Nanobody design against acyl-CoA thioester hydrolase

The target is acyl-CoA thioester hydrolase, with the sequence: MIKHSHNVRVYYEDTDAGGIVYYANYLKFLERARTEWLRQMGTDQDILLERSVGFVVKRVEMDNHAPARFNELLCIQSEIVELKRASLVFKQIIISPNKQCLVSALIRVACVNLSNMKPQAIPDKILGEFSRVI

The starting nanobody, numbered sequentially along its chain, is: EVQLVESGGGLVQAGGSLRLSCAASGRTSIISFMGWFRQAPGKERTFVARIITSGGNTYYADSVKGRFTISRDNAKNTVYLQMNSLKPEDTAIYYCAAYRYRLLGFLEEYWGQGTQVTVSS

All structures and effects described here are computational predictions assessed at the binding interface, not measurements.

In silico, the Y101F/L104Y mutant's affinity falls far below that of the parent sequence, which at this point is the starting nanobody. Both positions lie in the binder's CDR3. In the parent, Tyr101 rests on target Gly54 and Val56 and hydrogen-bonds to the backbone of target Phe55. Leu104 lies against target Arg34, Leu38 and Phe55, and its backbone hydrogen-bonds to Arg34 and Phe55. The mutant has no reliable modelled pose, so its contacts cannot be read. The missing hydroxyl at 101, the bulkier ring at 104, or both could be responsible.

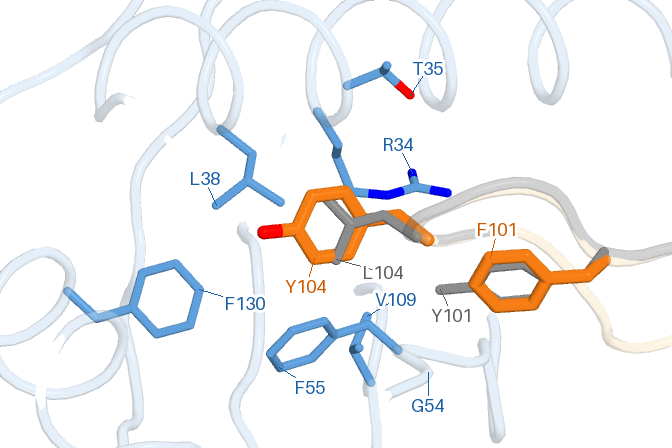
Y101F/L104Y near target Arg34, Leu38, Gly54 and Phe55, with old side chains in gray, new ones in orange and target residues in blue. The close-ups each come from a single predicted structure, whose polar contacts are dashed; the discussion ignores those that don't recur across predictions.

The binder bearing Y101W/L103F is predicted to hold the target less well than the parent sequence. Trp101 keeps a hydrogen bond to the target's Phe55 backbone and reaches Gln45, Leu49 and Leu114, but leaves Val56. Next along CDR3, Phe103 retains Leu103's packing against target Leu38, Gln45 and Leu48 and adds Thr35 and Asp44. However, it gives up Phe55 and the backbone hydrogen bonds to Thr35 and Gln45. The larger rings may shift the loop out of its seat, though their effects cannot be separated.

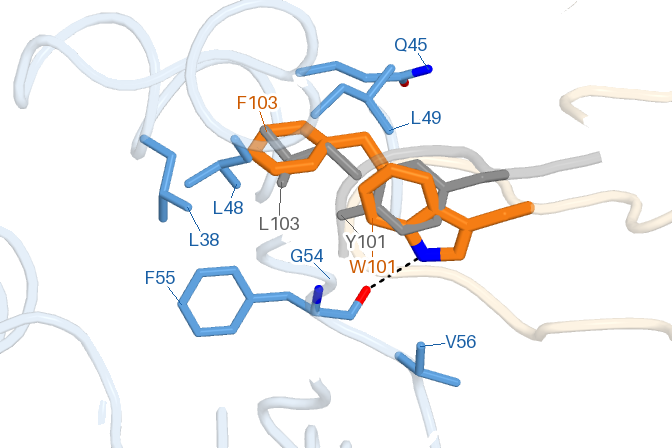
Y101W/L103F among target Leu38, Gln45, Leu48, Leu49, Phe55 and Val56.

When it comes to N57S/L104M, predicted binding gets better, and this mutant becomes the parent sequence. In CDR2, Ser57 hydrogen-bonds to target Glu50 just as Asn57 does. Met104 preserves the leucine's contacts and extends to Phe90 and Val109 on the target's strands, suggesting that a longer, flexible side chain fills this hydrophobic pocket more fully. Elsewhere, binder Tyr101 picks up target Leu114, while binder Tyr59 leaves Glu50 and binder Arg50 loses its hydrogen bond to Ser115. The deeper packing is a plausible source of the gain, but this mutant does not isolate it.

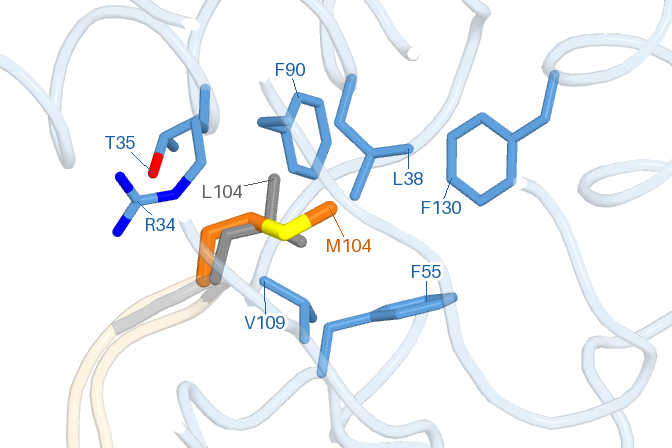
L104M with target Arg34, Leu38, Phe55, Phe90 and Val109.

When Y59K is introduced into the parent sequence, modelled binding improves, and the change is carried forward. This CDR2 tyrosine lies against target Ser115 in the parent, whereas the lysine lies against Ser52. Binder Phe33 gains contact with target Met117, and binder Arg50 loses a hydrogen bond to the backbone of target Leu49. A flexible, charged side chain may suit this polar edge, but no salt bridge appears and the contacts offer little explanation.

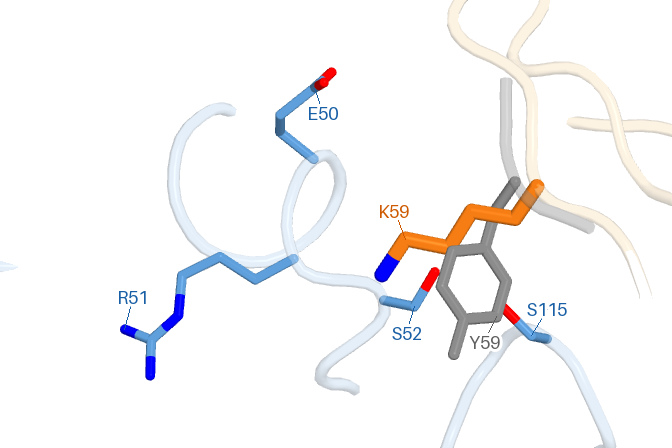
Y59K near target Glu50, Arg51, Ser52 and Ser115.

S57N has essentially no effect on predicted binding, so the parent sequence keeps Ser57. The restored asparagine touches target Glu50 without the serine's hydrogen bond. Binder Arg50 now hydrogen-bonds to that glutamate's backbone and binder Ile52 packs against it, while Lys59 leaves target Ser52. Either small polar residue seems acceptable at 57. This points toward Met104 as the source of the earlier N57S/L104M gain, although position 59 has changed since then.

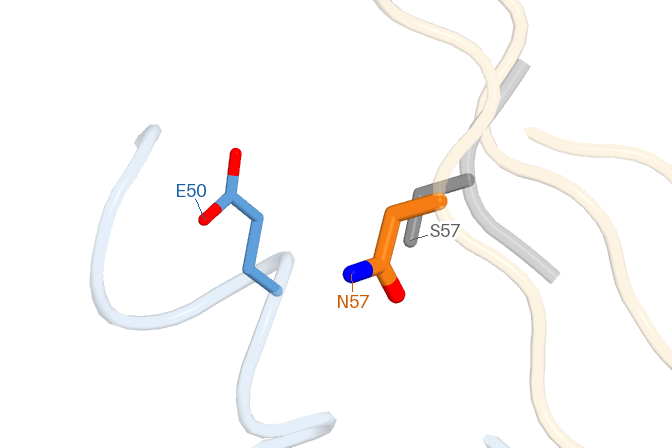
S57N beside target Glu50.

The predicted consequence of R100N is stronger binding, and Asn100 joins the parent sequence. Neither arginine nor asparagine at this CDR3 position makes lasting contact with the target. The only new interaction is a hydrogen bond from binder Arg50 to the backbone of target Glu50. The benefit may be indirect, through loop shape or charge, but the contacts do not establish a cause.

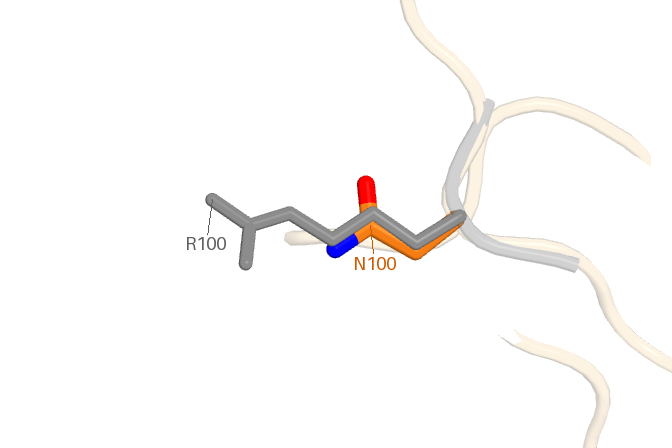
R100N, with no target residue close enough to be drawn.

In silico, the F33L/T53V mutant's affinity rises above that of the parent sequence, and both changes are kept. In CDR1, Phe33 packs against target Leu49, Leu114 and Met117, which the smaller Leu33 only grazes. Position 53 in CDR2 stays clear of the target as either threonine or valine. Binder Tyr101 trades its contacts with target Gln45 for packing on Leu49, binder Arg50 settles against Ser115, and binder Leu103 leaves Asp44. Less bulk at 33 may let its neighbors fit better, but the contacts do not clearly account for the gain, and neither change can be credited alone.

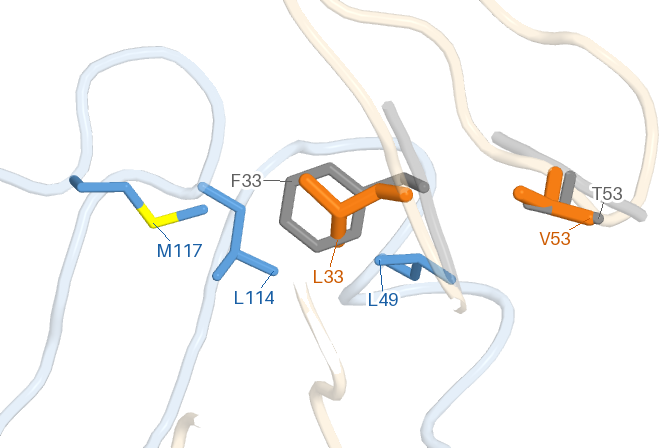
F33L/T53V with target Leu49, Leu114 and Met117.

The binder bearing L33W/M104Y is expected to bind far more weakly than the parent sequence. Despite its size, Trp33 only brushes target Leu114. Tyr104 keeps the methionine's contacts and adds target Thr35 and Leu38. Binder Leu103 now packs against Thr35 but loses its backbone hydrogen bond to it, and binder Leu107 gains Met117. Binder Phe37 and Arg50 lose their packing on target Asn116 and Ser115, respectively. A rigid ring may crowd the pocket at 104, which would also fit the Y101F/L104Y result, but in both cases tyrosine comes with another change.

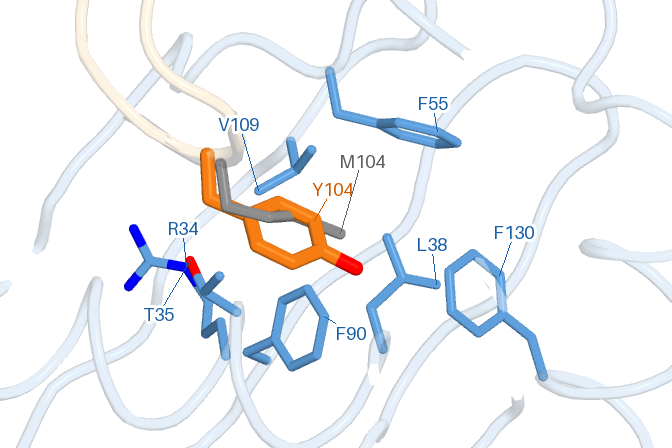
M104Y among target Arg34, Thr35, Leu38, Phe55, Phe90 and Val109.

With I52P/L107A, predicted binding gets much worse than for the parent sequence. Binder Ile52 covers target Leu49, and proline loses that contact while possibly distorting CDR2. In CDR3, Ala107 still touches target Val56 but offers less hydrophobic surface than leucine. Framework Phe47 also leaves target Asn116. New contacts from binder Ser57 to Glu50 and from binder Leu103 to Asp44 evidently do not compensate. Either change could drive the loss.

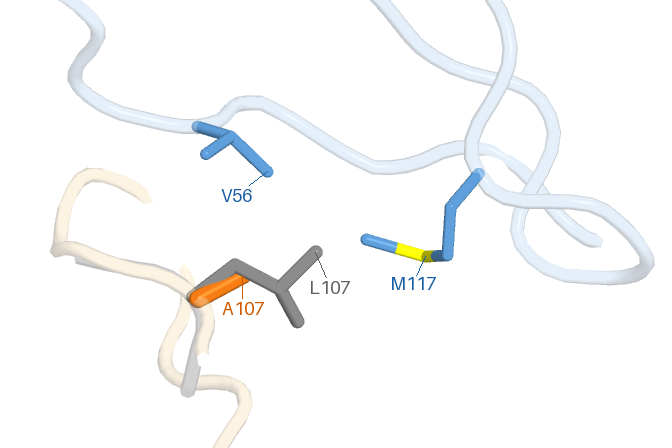
L107A near target Val56 and Met117.

When G105R is introduced into the parent sequence, computed binding weakens. Binder Gly105 pairs backbone to backbone with Val57 on a target strand. Arginine keeps that hydrogen bond and forms a salt bridge with Glu31 on a target helix. However, binder Arg102 loses its own salt bridge to Glu31, and binder Leu103 loses its backbone hydrogen bond to Thr35. The new side chain appears to displace an existing partner and unsettle the loop.

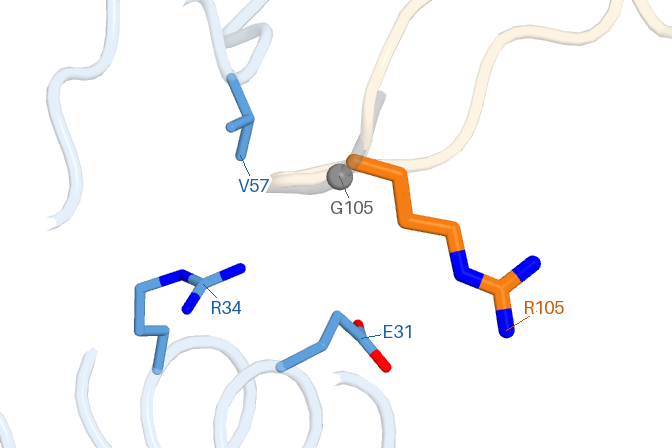
G105R with target Glu31, Arg34 and Val57.

M104R/L107V sharply weakens predicted binding relative to the parent sequence, and no dependable pose emerges. In the parent, Met104 sits against target Arg34, Phe55, Phe90 and Val109, and Leu107 covers Val56. Arginine would bring a positive charge into a largely hydrophobic pocket beside another arginine, while valine shortens the side chain at 107. Both are plausible costs, but there are no trustworthy contacts to distinguish them.

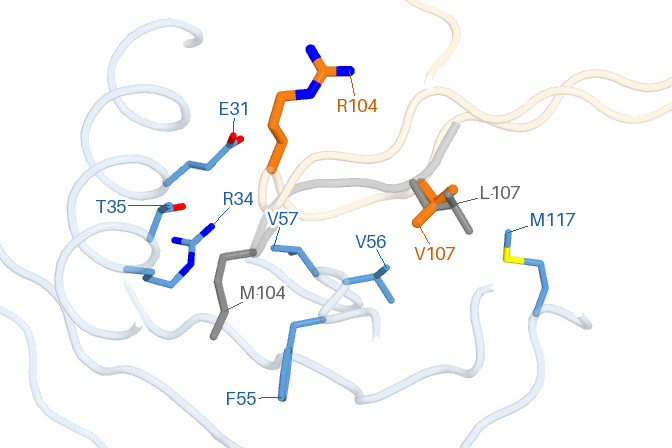
M104R/L107V laid onto the parent's pose, near target Arg34, Phe55, Val56 and Met117.

The modelled consequence of G105N is weaker binding than the parent sequence. Asn105 retains the backbone pairing with target Val57 and presses against Glu31. Binder Arg102 again loses its salt bridge to that glutamate, and binder Tyr101 leaves target Leu49. Since a neutral and a charged side chain both disrupt the same salt bridge, the likely problem is having a side chain of this size here, whether through crowding or the loss of glycine's backbone freedom.

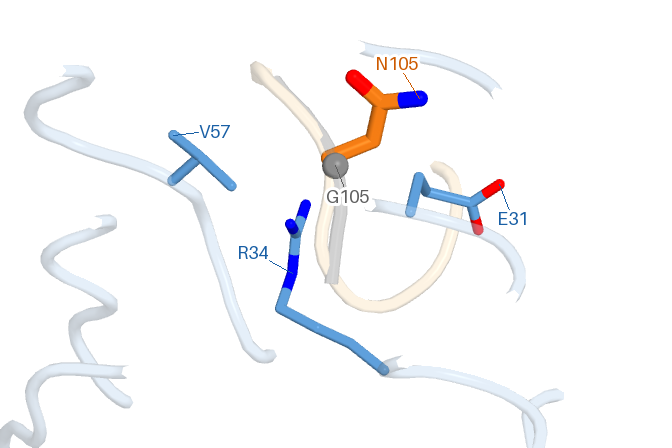
G105N with target Glu31, Arg34 and Val57.

In silico, the L103I mutant's affinity is on par with that of the parent sequence, which keeps leucine. Isoleucine reproduces both the packing against target Leu38, Gln45 and Phe55 and the backbone hydrogen bond to Thr35. This site seems to accept an aliphatic side chain of leucine's size with either branching pattern.

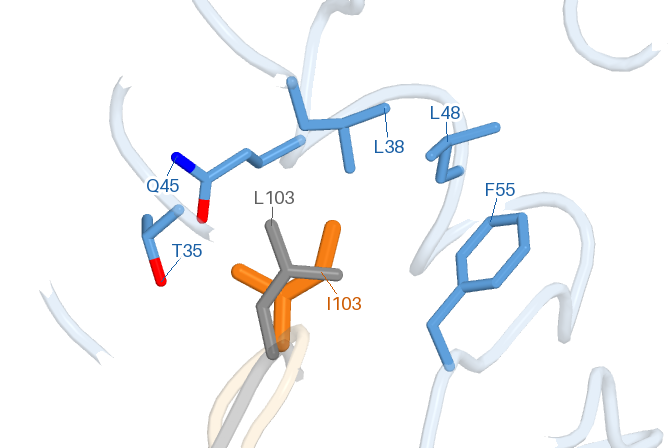
L103I among target Thr35, Leu38, Gln45, Leu48 and Phe55.

The binder bearing Y101F/F106L is predicted to stick to the target much less well than the parent sequence. Phe101 preserves the tyrosine's packing on target Leu49, Gly54, Val56 and Leu114, but without a hydroxyl it cannot hydrogen-bond to the Phe55 backbone. Further along CDR3, Leu106 keeps target Val57 but falls short of Val60, which Phe106 reaches. Binder Phe37 and Phe47 also leave target Asn116, and binder Arg50 leaves Ser115. Both mutants containing Phe101 fare much worse, which suggests the hydroxyl matters, although neither tests it alone.

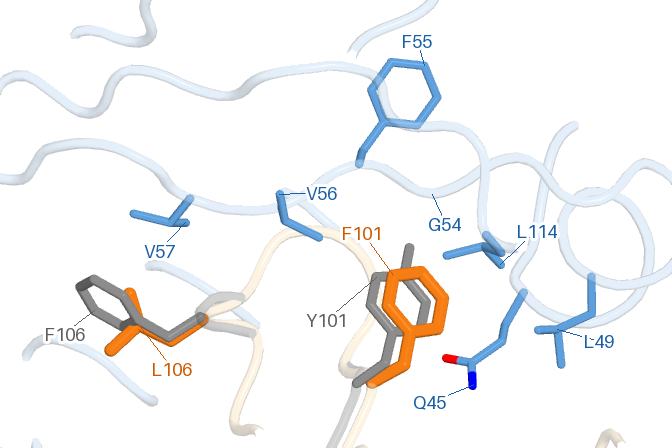
Y101F/F106L with target Leu49, Gly54, Phe55, Val56, Val57 and Leu114.

For R50V/S57Y, predicted binding gets worse than for the parent sequence. In the binder's CDR2, Val50 still touches target Ser115 but cannot replace the arginine's hydrogen bond to Ser52. Tyr57 lies against target Leu49 and Glu50 in place of the serine's hydrogen bond to Glu50, and binder Leu107 gains Met117. Trading polar interactions for packing seems to suit this edge poorly, though each change's share is unknown.

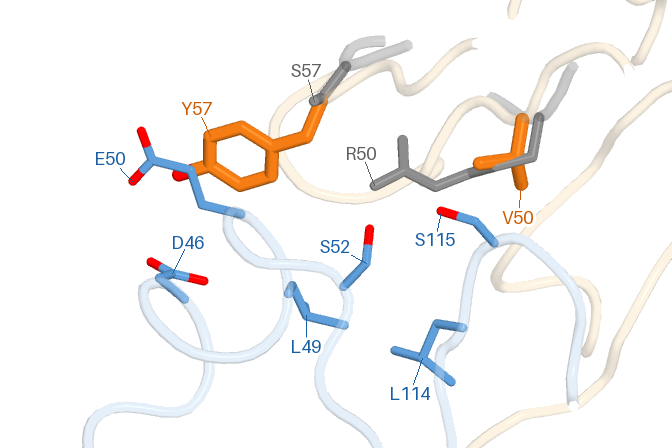
R50V/S57Y near target Leu49, Glu50, Ser52 and Ser115.

The best design overall carries F33L/T53V/N57S/Y59K/R100N/L104M. It is predicted to bind far better than the starting nanobody, with a confidently modelled interface. Its sequence is: EVQLVESGGGLVQAGGSLRLSCAASGRTSIISLMGWFRQAPGKERTFVARIIVSGGSTKYADSVKGRFTISRDNAKNTVYLQMNSLKPEDTAIYYCAAYNYRLMGFLEEYWGQGTQVTVSS

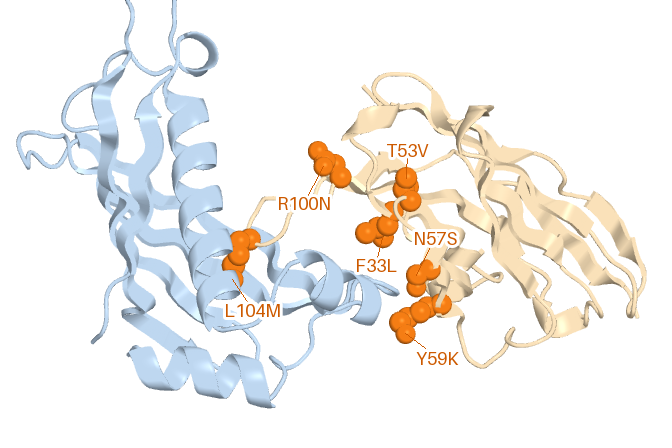
The final complex, with the target in pale blue, the binder in pale orange and side chains that differ from the start as orange spheres.

The predictions favor a binder whose CDR3 lies between the target's Phe55 to Val57 strand and the helix carrying Glu31, Arg34 and Thr35. In the binder, they favor tyrosine at 101 to bond with the Phe55 backbone, arginine at 102 to pair with Glu31, and leucine or isoleucine at 103 against Leu38. Flexible, hydrophobic methionine at 104 reaches Phe90 and Val109, and glycine at 105 pairs with Val57 without disturbing the salt bridge. Phe106 and Leu107 cover the strand's valines.

Around this core, the models favor binder Arg50 and Lys59 near target Ser52, serine or asparagine at 57 beside Glu50, and Ile52 on Leu49. Framework Phe37 and Phe47 rest on the target's Ser115 and Asn116 loop. Asn100 and the Leu33/Val53 pair are also favored, for reasons the contacts leave unclear.

The clearest thing to avoid is arginine or asparagine at binder position 105. On evidence from paired changes only, the predictions also disfavor larger rings at 33, 101 and 103, tyrosine or arginine at 104, and loss of the Tyr101 hydroxyl. The same goes for smaller side chains at 106 and 107, proline at 52, and exchanging CDR2's hydrogen bonds for packing.